Q: The target is a FeoA-like domain from Flammeovirga, annotated as a ferrous iron transporter protein. Its sequence is: MISLDTLPIGVVGIISEFSDKVVGSRLIELGLYPGKRIQVVRKAPFNGGLYIKSDKNAFAIGLTEAKSVFTTTD
The binder is a nanobody, and its starting sequence is: QVQLQESGGGLVQAGGSLRLSCAGSGRFSDLKYLAWFRQAPGKEREFVSSINIRRGSIVYRDSVKGRFTIARDNAANAVYLQMNSLKPEDTAVYYCAALERGSRNYYWGQGTQVTVSS

The predicted pose of the binder on its target:
């Protein structure tokens, strides 16, 4: 497993677990649940966060929050 | 592929409780996740809760946290959803779902109707 902040741009990650339950609950409400496919589309300059997509929806997430989201690349 | 059969749905007054059950036709150990989803009329199917089979970790959507409890019983080869403090907005068809290791998508049971009257 690797954290979302380390997932390379364009690599499909599969959401596995959350180390922060508040972040996890918020992301689940947005449709980002365990088993869901996710990609990083862009990384904002100056550690400003990540632009991620899942299906046809796009989201912004902060780097601190992204460190609490774990993915597999299977 | 494990076959999934839901039961326990019904009509209940707001504030009431129901316990949904999902029986599997095979061993759950080959699964990555067991989960509950739900779909209200005219809405997209939405995630409710899951158990990671290997790690045992549990996740809930925020709107059911503290009211719903997912649990599994390995001896009965079953997963349950205990639903307390039910609200009319919980009205939906509830689906048991599983994700096999290496699979891209969850697969579903037939669903069980839960109707919460005000």
């Amino acid at each position: 497993m690797i954290s979302l902040d380390t997932l390379p741009i364009g690599v499909v990650g599969i959401i596995s677990e959350f180390s922060d339950k508040v972040v996890g609950s918020r992301l689940i409400e947005l449709g980002l649940y365990p088993g869901k496919r996710i990609q990083v589309v862009r990384k904002a300059p100056f550690n400003g966060g990540l632009y991620i997509k899942s299906d046809k929806n796009a989201f912004a997430i902060g780097l601190t929050e992204a460190k609490s989201v774990f993915t597999t690349t299977d | 592929q494990v076959q999934l059969q839901e039961s326990g749905g019904g009509l209940v007054q707001a504030g009431g409780s129901l316990r949904l059950s999902c029986a599997g036709s095979g061993r759950f150990s080959d699964l990555k996740y067991l989960a509950w989803f739900r779909q209200a009329p005219g809405k997209e199917r939405e995630f409710v809760s899951s158990i990671n089979i290997r790690r045992g970790s549990i996740v809930y959507r925020d709107s059911v946290k503290g009211r719903f409890t997912i649990a599994r019983d390995n001896a009965a080869n079953a997963v349950y959803l205990q639903m307390n403090s039910l609200k009319p907005e919980d009205t939906a068809v509830y689906y048991c779902a599983a994700l096999e290791r290496g699979s891209r998508n969850y697969y579903w049971g037939q669903g069980t109707q839960v109707t919460v009257s005000s």
Where do the two meet?

A: Numbering here simply counts along each chain. In the model, the nanobody covers a patch built from the target's strand residues S16 and E17, the loop residues Y33 and P34, the neighboring G35 and R37, and the helix residues S25, I28 and E29. The binder's Y33, in CDR1, packs against the target's P34 and G35 and hydrogen-bonds to the backbone of S16. R55 in CDR2 forms a salt bridge with E17, and R61 in the framework forms one with E29. From CDR3, L99 rests on G35, R104 lies along R37, and Y106 packs on the target's Y33 while hydrogen-bonding to the backbone of P34. All of this, structures and outcomes alike, is computed at the modelled interface and not measured, so whether any of these designs really binds is unknown.

Q: Start with CDR1. What does the swap Y33T do?

A: In the parent sequence, the binder's Y33 has the contacts just described: the packing on P34 and G35, and the hydrogen bond to the backbone of S16. With threonine there, predicted affinity falls sharply, and the model no longer places the binder with any confidence. A likely reason is size: threonine keeps a hydroxyl but has no aromatic ring to cover P34 and G35. The parent sequence stays as it is.

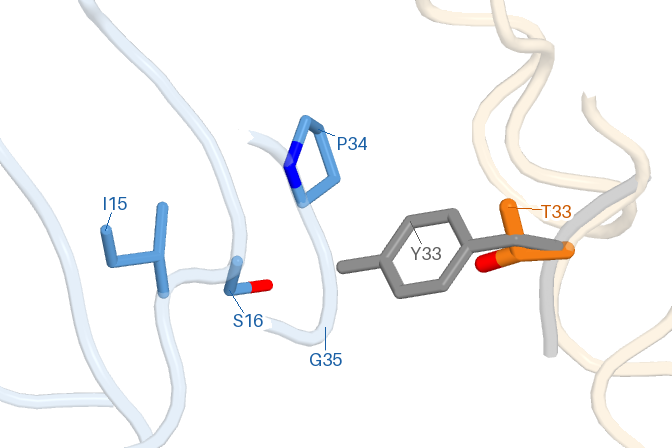
The swap Y33T, new side chain in orange and old one in gray, laid onto the earlier pose beside the target's I15, S16, P34 and G35 in blue. In every panel, a dashed line is a polar contact in that particular model; the description keeps to bonds found in a majority of the models.

Q: And a greasier CDR1, with K32L/Y33I?

A: K32 only grazes the target's T72 in the parent sequence, while Y33 makes the contacts on S16, P34 and G35. Predicted affinity drops by a wide margin for this candidate, and again no dependable placement emerges. Isoleucine is hydrophobic but can't form the side-chain hydrogen bond that tyrosine does, which may contribute. With two swaps made together, the blame can't be divided. The parent sequence is kept.

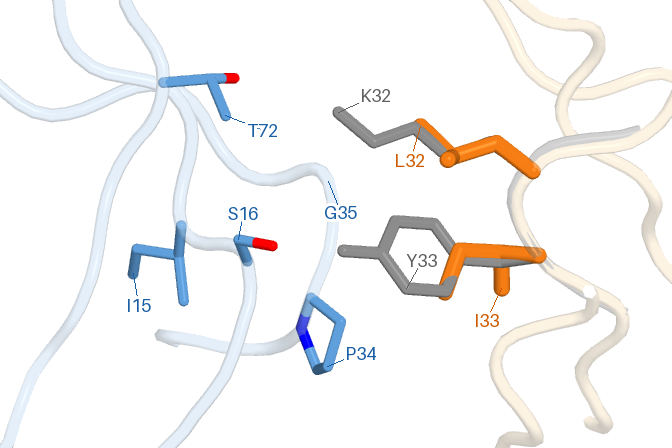
The swaps K32L and Y33I, laid onto the earlier pose, with the target's I15, S16, P34, G35 and T72.

Q: Suppose leucine takes position 33 and the CDR3 arginine loses its charge: Y33L/R104Q?

A: Y33 has its usual role here, and R104 packs on the target's R37 even though the two positive charges sit close together. Predicted affinity hardly moves, so the parent sequence is retained. The binder, however, settles in a different pose. L33 now makes only slight contact with S25 and I28, while Q104 packs on D20 and K21, hydrogen-bonding to D20 and to the backbone of K21. Because the binding mode has changed, this result says little about what leucine would do in the original one.

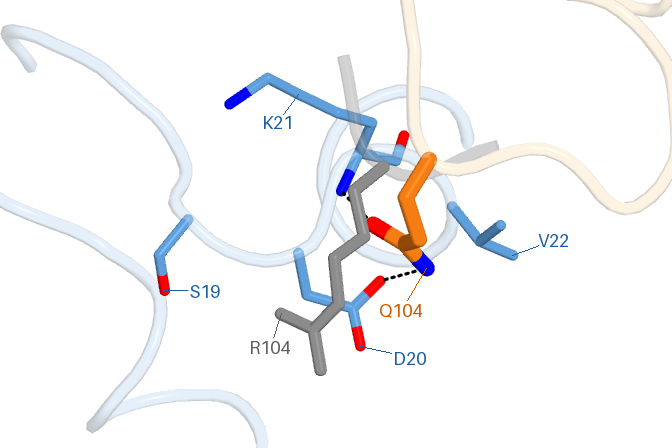
The swap R104Q near the target's S19, D20, K21 and V22, with the old binder laid onto the new pose.

Q: What about two CDR3 swaps together, L99I/R104Y?

A: L99 packs on the target's G35, and R104 on R37. Predicted affinity falls steeply, and the model gives no trustworthy pose from which to read new contacts. Tyrosine would remove the like charge facing R37, so relieving that clash of charges is evidently not enough in this pairing. The contacts don't show which swap does the harm. The parent sequence stands.

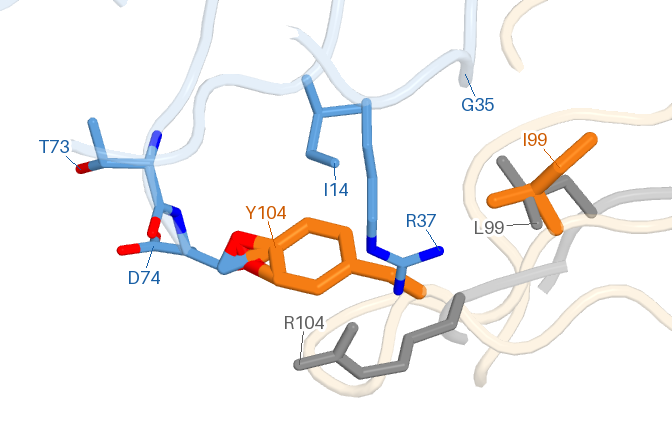
The swaps L99I and R104Y, with the target's I14, G35, R37, T73 and D74.

Q: Can Y33I be judged by itself?

A: Yes, this candidate isolates it. The tyrosine being replaced packs on P34 and G35 and hydrogen-bonds to the backbone of S16. Predicted affinity again falls sharply, with no reliable placement. Isoleucine alone is therefore enough to spoil the prediction, plausibly because it offers neither an aromatic ring nor a hydroxyl. The parent sequence remains in place.

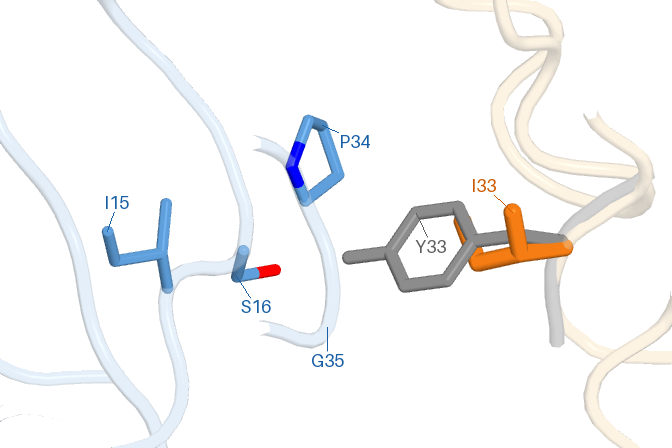
The swap Y33I, laid onto the earlier pose, with the target's I15, S16, P34 and G35.

Q: Does a more flexible CDR3 change that, as in Y33I/N105G?

A: N105 has no lasting contact with the target in the parent sequence, so the known contacts at stake are those of Y33. The predicted affinity of this candidate is far lower too, and the pose is again uncertain. That matches Y33I alone, and the glycine brings no visible rescue. Nothing is carried forward.

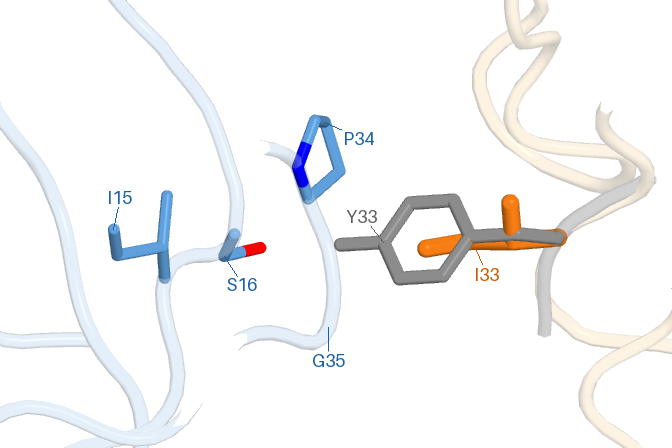
The swap Y33I from this pair, laid onto the earlier pose, with the target's I15, S16, P34 and G35.

Q: Could a charged side chain work at that position, in Y33K/S57D?

A: Y33 gives up its packing on P34 and G35 and its bond to the S16 backbone, while S57, in CDR2, has no steady contact to lose. Predicted affinity falls heavily, and the model can't settle on a pose. Lysine is long but flexible and charged, a poor replacement for an aromatic ring over proline and glycine. The share due to S57D is unknown. The parent sequence is unchanged.

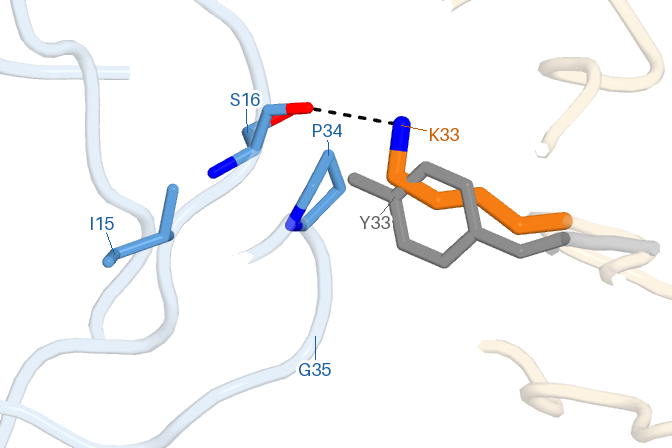
The swap Y33K, with the target's I15, S16, P34 and G35.

Q: Now two arginines become leucines: R55L/R104L. What happens?

A: R55 forms the salt bridge with the target's E17, and R104 packs on R37 despite the matching charge. Predicted affinity stays about level, so the parent sequence is kept. L55 now scarcely meets E17, while L104 still packs on R37. Elsewhere, K32 gains a salt bridge with D74, and D62 gains a hydrogen bond to S25. Those gains may offset the lost salt bridge.

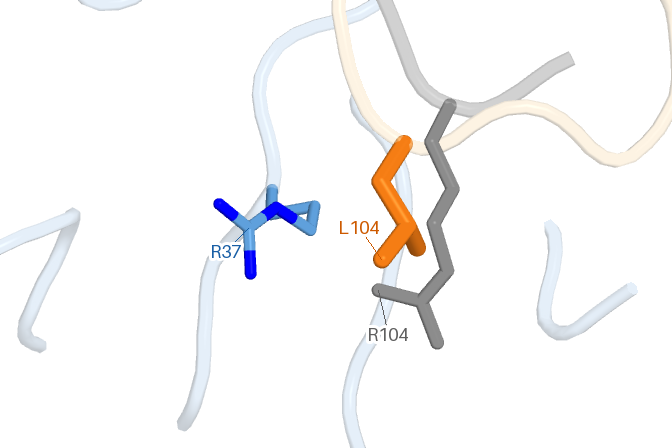
The swap R104L beside the target's R37.

Q: What if the CDR3 tyrosine becomes a larger aromatic, in S103Q/Y106W?

A: S103 only brushes the target's R37. Y106 packs on the target's Y33 and hydrogen-bonds to the backbone of P34. Predicted affinity rises, and both swaps join the parent sequence. W106 still packs on the target's Y33 but also reaches G35, and its hydrogen bond moves to the G35 backbone. Q103 has no steady contact, while R104 now packs on V12 and is no longer listed as crowding R37's charge. Tryptophan's broader ring probably helps, though the two swaps aren't tested apart.

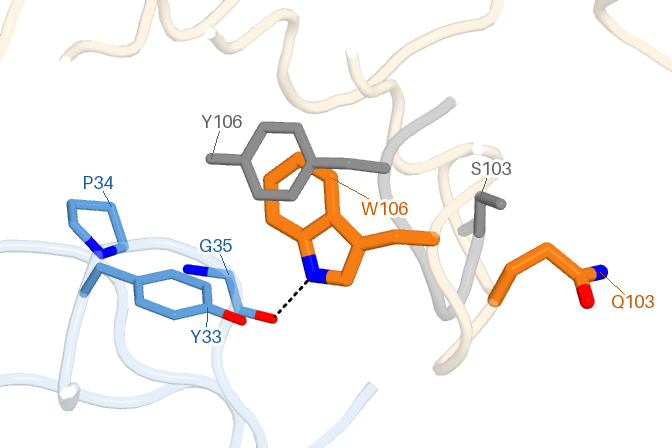
The swaps S103Q and Y106W, with the target's Y33, P34 and G35.

Q: With that as the parent sequence, how does K32Y/R104Q fare?

A: K32 now hydrogen-bonds to the target's T72, and R104 packs on V12 and R37. Predicted affinity falls, though not as severely as with the Y33I candidates. Y32 keeps a hydrogen bond to T72. Q104 still packs on R37, and its backbone hydrogen-bonds there, but the packing on V12 is gone. Glutamine's shorter side chain may explain that loss, but which swap costs more stays open. Neither is adopted.

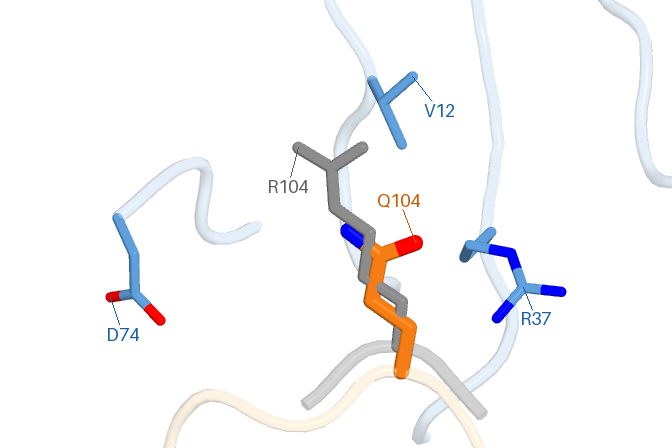
The swap R104Q, with the target's V12, R37 and D74.

Q: Turn to CDR2. What does V59T do?

A: V59 packs on the target's P34. Predicted affinity rises, and T59 enters the parent sequence. The listed contact is the same as before, packing on P34, so the contacts don't explain the gain. Threonine is close to valine in size but more polar, which may suit the edge of this site.

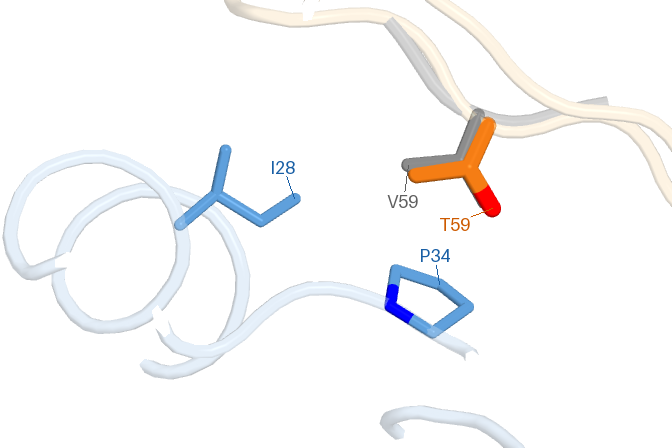
The swap V59T, with the target's I28 and P34.

Q: Is the charge on R104 needed? Try R104V alone.

A: In this parent sequence, R104 packs on the target's R37, with the two positive charges close together. Predicted affinity is essentially unchanged. V104 still packs on R37, while the salt bridge between the binder's R61 and the target's E29 disappears from the model. Removing the repulsion may roughly balance that loss. The parent sequence keeps its arginine.

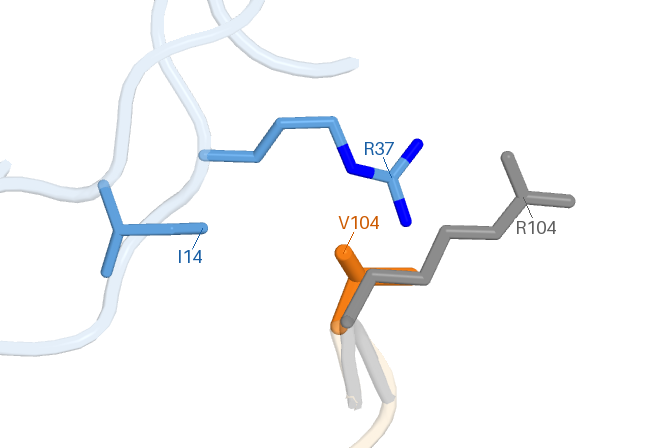
The swap R104V, with the target's I14 and R37.

Q: If position 33 favors a ring, would a bigger one do, as in Y33W/L99P?

A: Y33 now hydrogen-bonds to the backbone of both I15 and S16 and packs on P34 and G35. L99 packs on G35. Predicted affinity falls, so both swaps are left out. W33 packs on I14, S16, P34 and G35, but the hydrogen bonds to the backbone are missing. P99 still packs on G35. K32 trades its hydrogen bond with T72 for a salt bridge with D74, and K65 comes near the like-charged K21. Losing tyrosine's hydrogen bonds may matter more than the added surface, though L99P could also contribute.

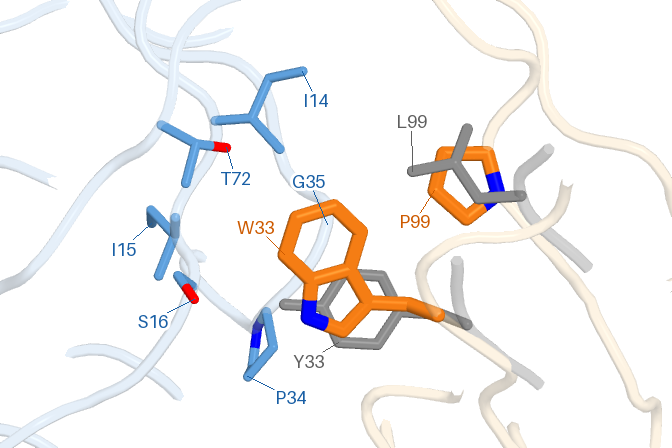
The swaps Y33W and L99P, with the target's I14, I15, S16, P34, G35 and T72.

Q: What about Y33I/W106Y, which also returns position 106 to tyrosine?

A: Here Y33 bonds to the I15 and S16 backbone and packs on P34 and G35, while W106 packs on the target's Y33 and G35. Predicted affinity falls a long way, and the pose shifts. I33 is left with a glancing contact at G35. Y106 returns to packing on the target's Y33 and P34, with a hydrogen bond to the P34 backbone. The loss of the ring at position 33 fits the earlier isoleucine results, but W106Y may add to it. The parent sequence holds.

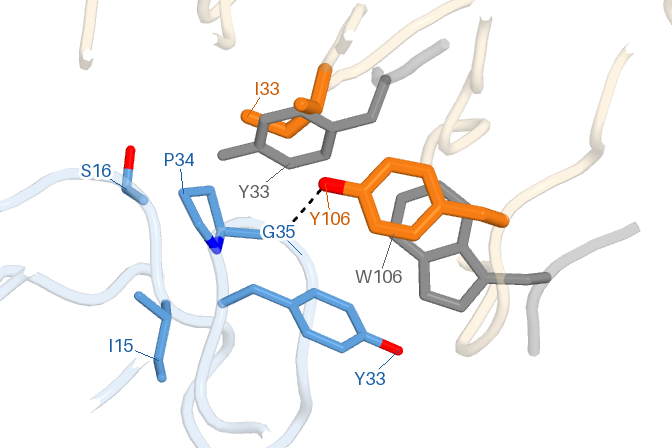
The swaps Y33I and W106Y, with the target's I15, S16, Y33, P34 and G35.

Q: Suppose position 59 becomes aromatic while CDR3 gains a charge: T59Y/G102R?

A: T59 packs only on the target's P34, and G102 has no steady contact. Predicted affinity rises, and both swaps are carried forward. Y59 packs on E17, F18, I28 and P34, and hydrogen-bonds to E17 and to the backbone of F18. Around it, S57 gains a hydrogen bond to E17, R55 packs on E17, and the binder's Y33 bonds to S16. R102 merely comes near D74. Tyrosine's combination of ring and hydroxyl suits this mixed surface, so it probably contributes, but G102R isn't separated from it.

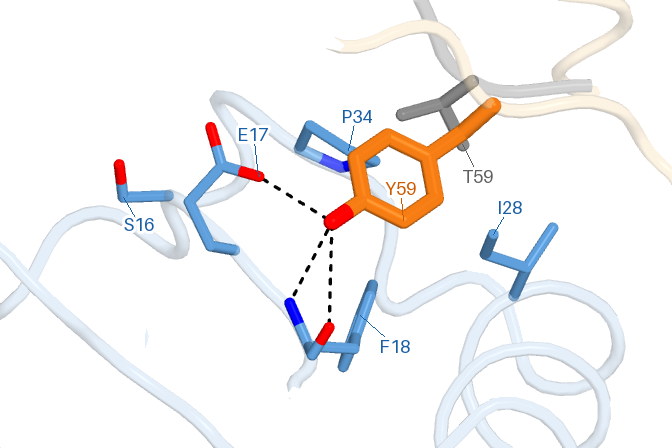
The swap T59Y, with the target's S16, E17, F18, I28 and P34.

Q: Does R55 have to be arginine, or will R55K serve?

A: R55 packs on the target's M1 and E17. Predicted affinity stays much the same. K55 keeps the packing on E17 but loses M1. Lysine preserves the positive charge near the acidic E17, which may be why so little changes. Arginine remains in the parent sequence.

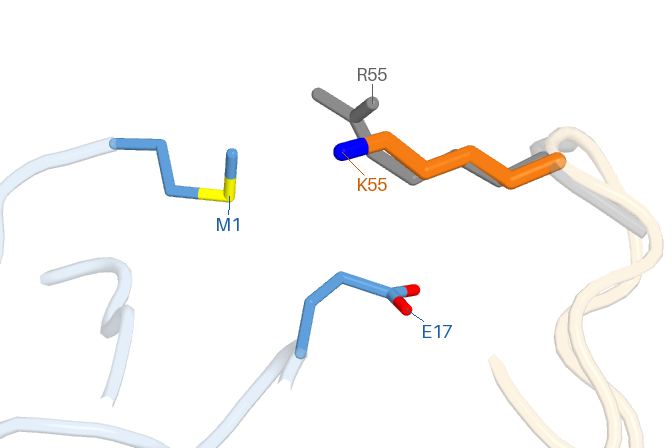
The swap R55K, with the target's M1 and E17.

Q: What happens when both tyrosines go, in Y33P/Y59M?

A: Y33 hydrogen-bonds to the I15 backbone and to S16 while packing on P34 and G35. Y59 packs on E17, F18, I28 and P34, with hydrogen bonds to E17 and the F18 backbone. Predicted affinity plunges, and no pose can be trusted. Neither proline nor methionine has a hydroxyl or an aromatic ring, so both could cost contacts. Their separate effects can't be told apart, and the parent sequence is kept.

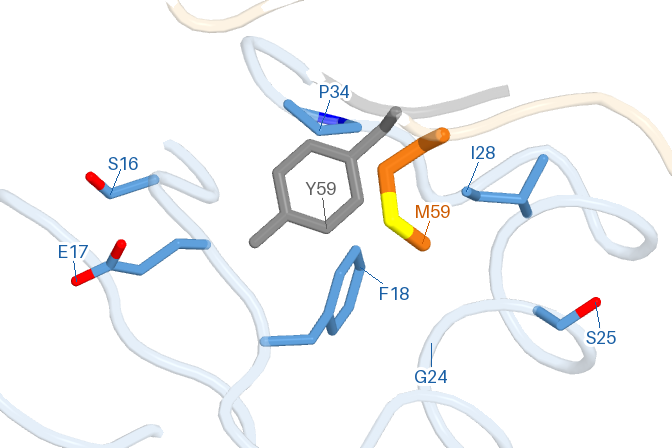
The swap Y59M, with the target's S16, E17, F18, G24, S25, I28 and P34.

Q: Then keep the ring but drop the hydroxyl: Y59F/R102G?

A: Y59 has that same broad set of contacts, and R102 sits at the margin near D74. Predicted affinity falls sharply. F59 still packs on E17, F18 and P34, but both hydrogen bonds and the contact with I28 are gone. G102 remains about as close to D74 as before, and R104 loses its packing on I14. The missing hydroxyl is a reasonable suspect, though R102G is reversed at the same time. Neither swap is taken up.

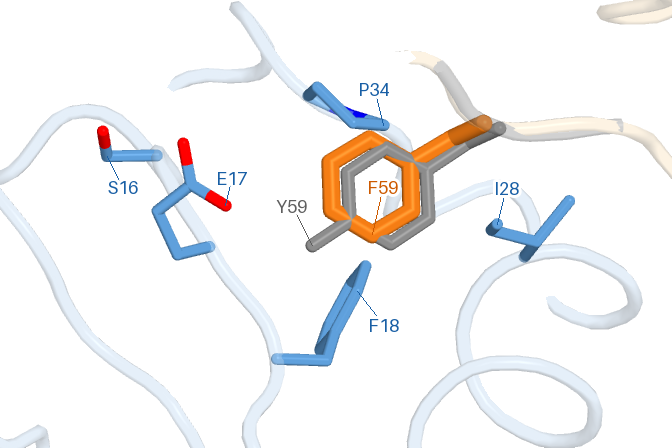
The swap Y59F, with the target's S16, E17, F18, I28 and P34.

Q: Back to threonine in CDR1, now with a neighbor changed: S29F/Y33T?

A: S29 has no steady contact, while Y33 has its hydrogen bonds to the I15 backbone and S16 and its packing on P34 and G35. Predicted affinity barely changes, so the parent sequence stays. Neither F29 nor T33 holds a steady contact, and the only listed gain is D62 packing on E29. The contacts don't explain why this candidate holds level when Y33T alone falls sharply in the starting design. S29F may compensate, or the improved parent sequence may tolerate the loss better.

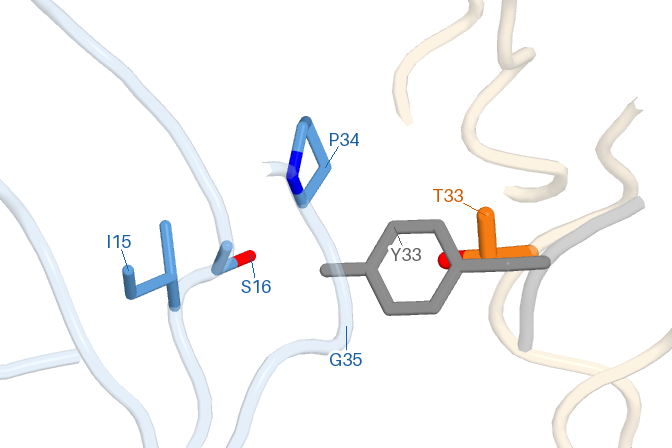
The swap Y33T, with the target's I15, S16, P34 and G35.

Q: Which design comes out on top, and how does it differ from the start?

A: The best is the parent sequence that has stood since T59Y/G102R. Relative to the start it carries V59Y, G102R, S103Q and Y106W, and its predicted affinity is far higher. The modelled interface is confident, and it includes hydrogen bonds from N52 to the target's E17 and from N105 to R37. Its sequence is: QVQLQESGGGLVQAGGSLRLSCAGSGRFSDLKYLAWFRQAPGKEREFVSSINIRRGSIYYRDSVKGRFTIARDNAANAVYLQMNSLKPEDTAVYYCAALERRQRNWYWGQGTQVTVSS

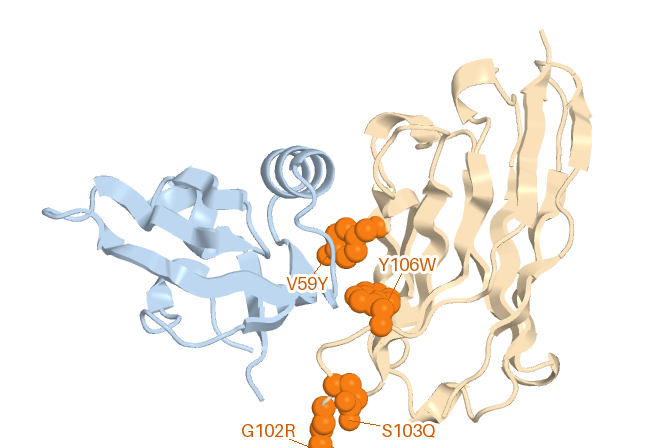
The whole final complex, target in pale blue and binder in pale orange, with the side chains that differ from the start as orange spheres.

Q: So what does this target want from a binder?

A: The predictions favor aromatic side chains that can also hydrogen-bond, set around the target's P34 and G35. At position 33, tyrosine is the safest choice: isoleucine or threonine alone costs a great deal in the starting design, and candidates with lysine, proline or tryptophan also fall. The exceptions are leucine, in a different pose, and threonine beside S29F, which both hold level. At position 106, tryptophan is favored, though it arrives with S103Q.

Position 59 faces E17, F18, I28 and P34. Threonine improves on valine there, and tyrosine looks better still, with the caveat that G102R comes with it. Phenylalanine and methionine both appear in candidates that fall sharply, so a ring with a hydroxyl is the sensible default.

Near the acidic E17, a positive charge at position 55 is reasonable but not strict, since lysine holds level, as does leucine paired with R104L. R61 suits the acidic E29. Position 104 tolerates valine, and leucine in that same pair, so its charge seems dispensable beside R37. Glutamine and tyrosine there have mixed or poor records, always with a second swap. L99 is best left alone, because both candidates that change it fall, though neither tests it by itself.

Above all, the predictions advise against giving up the tyrosines at 33 and 59 for side chains that lose the ring, the hydroxyl or both.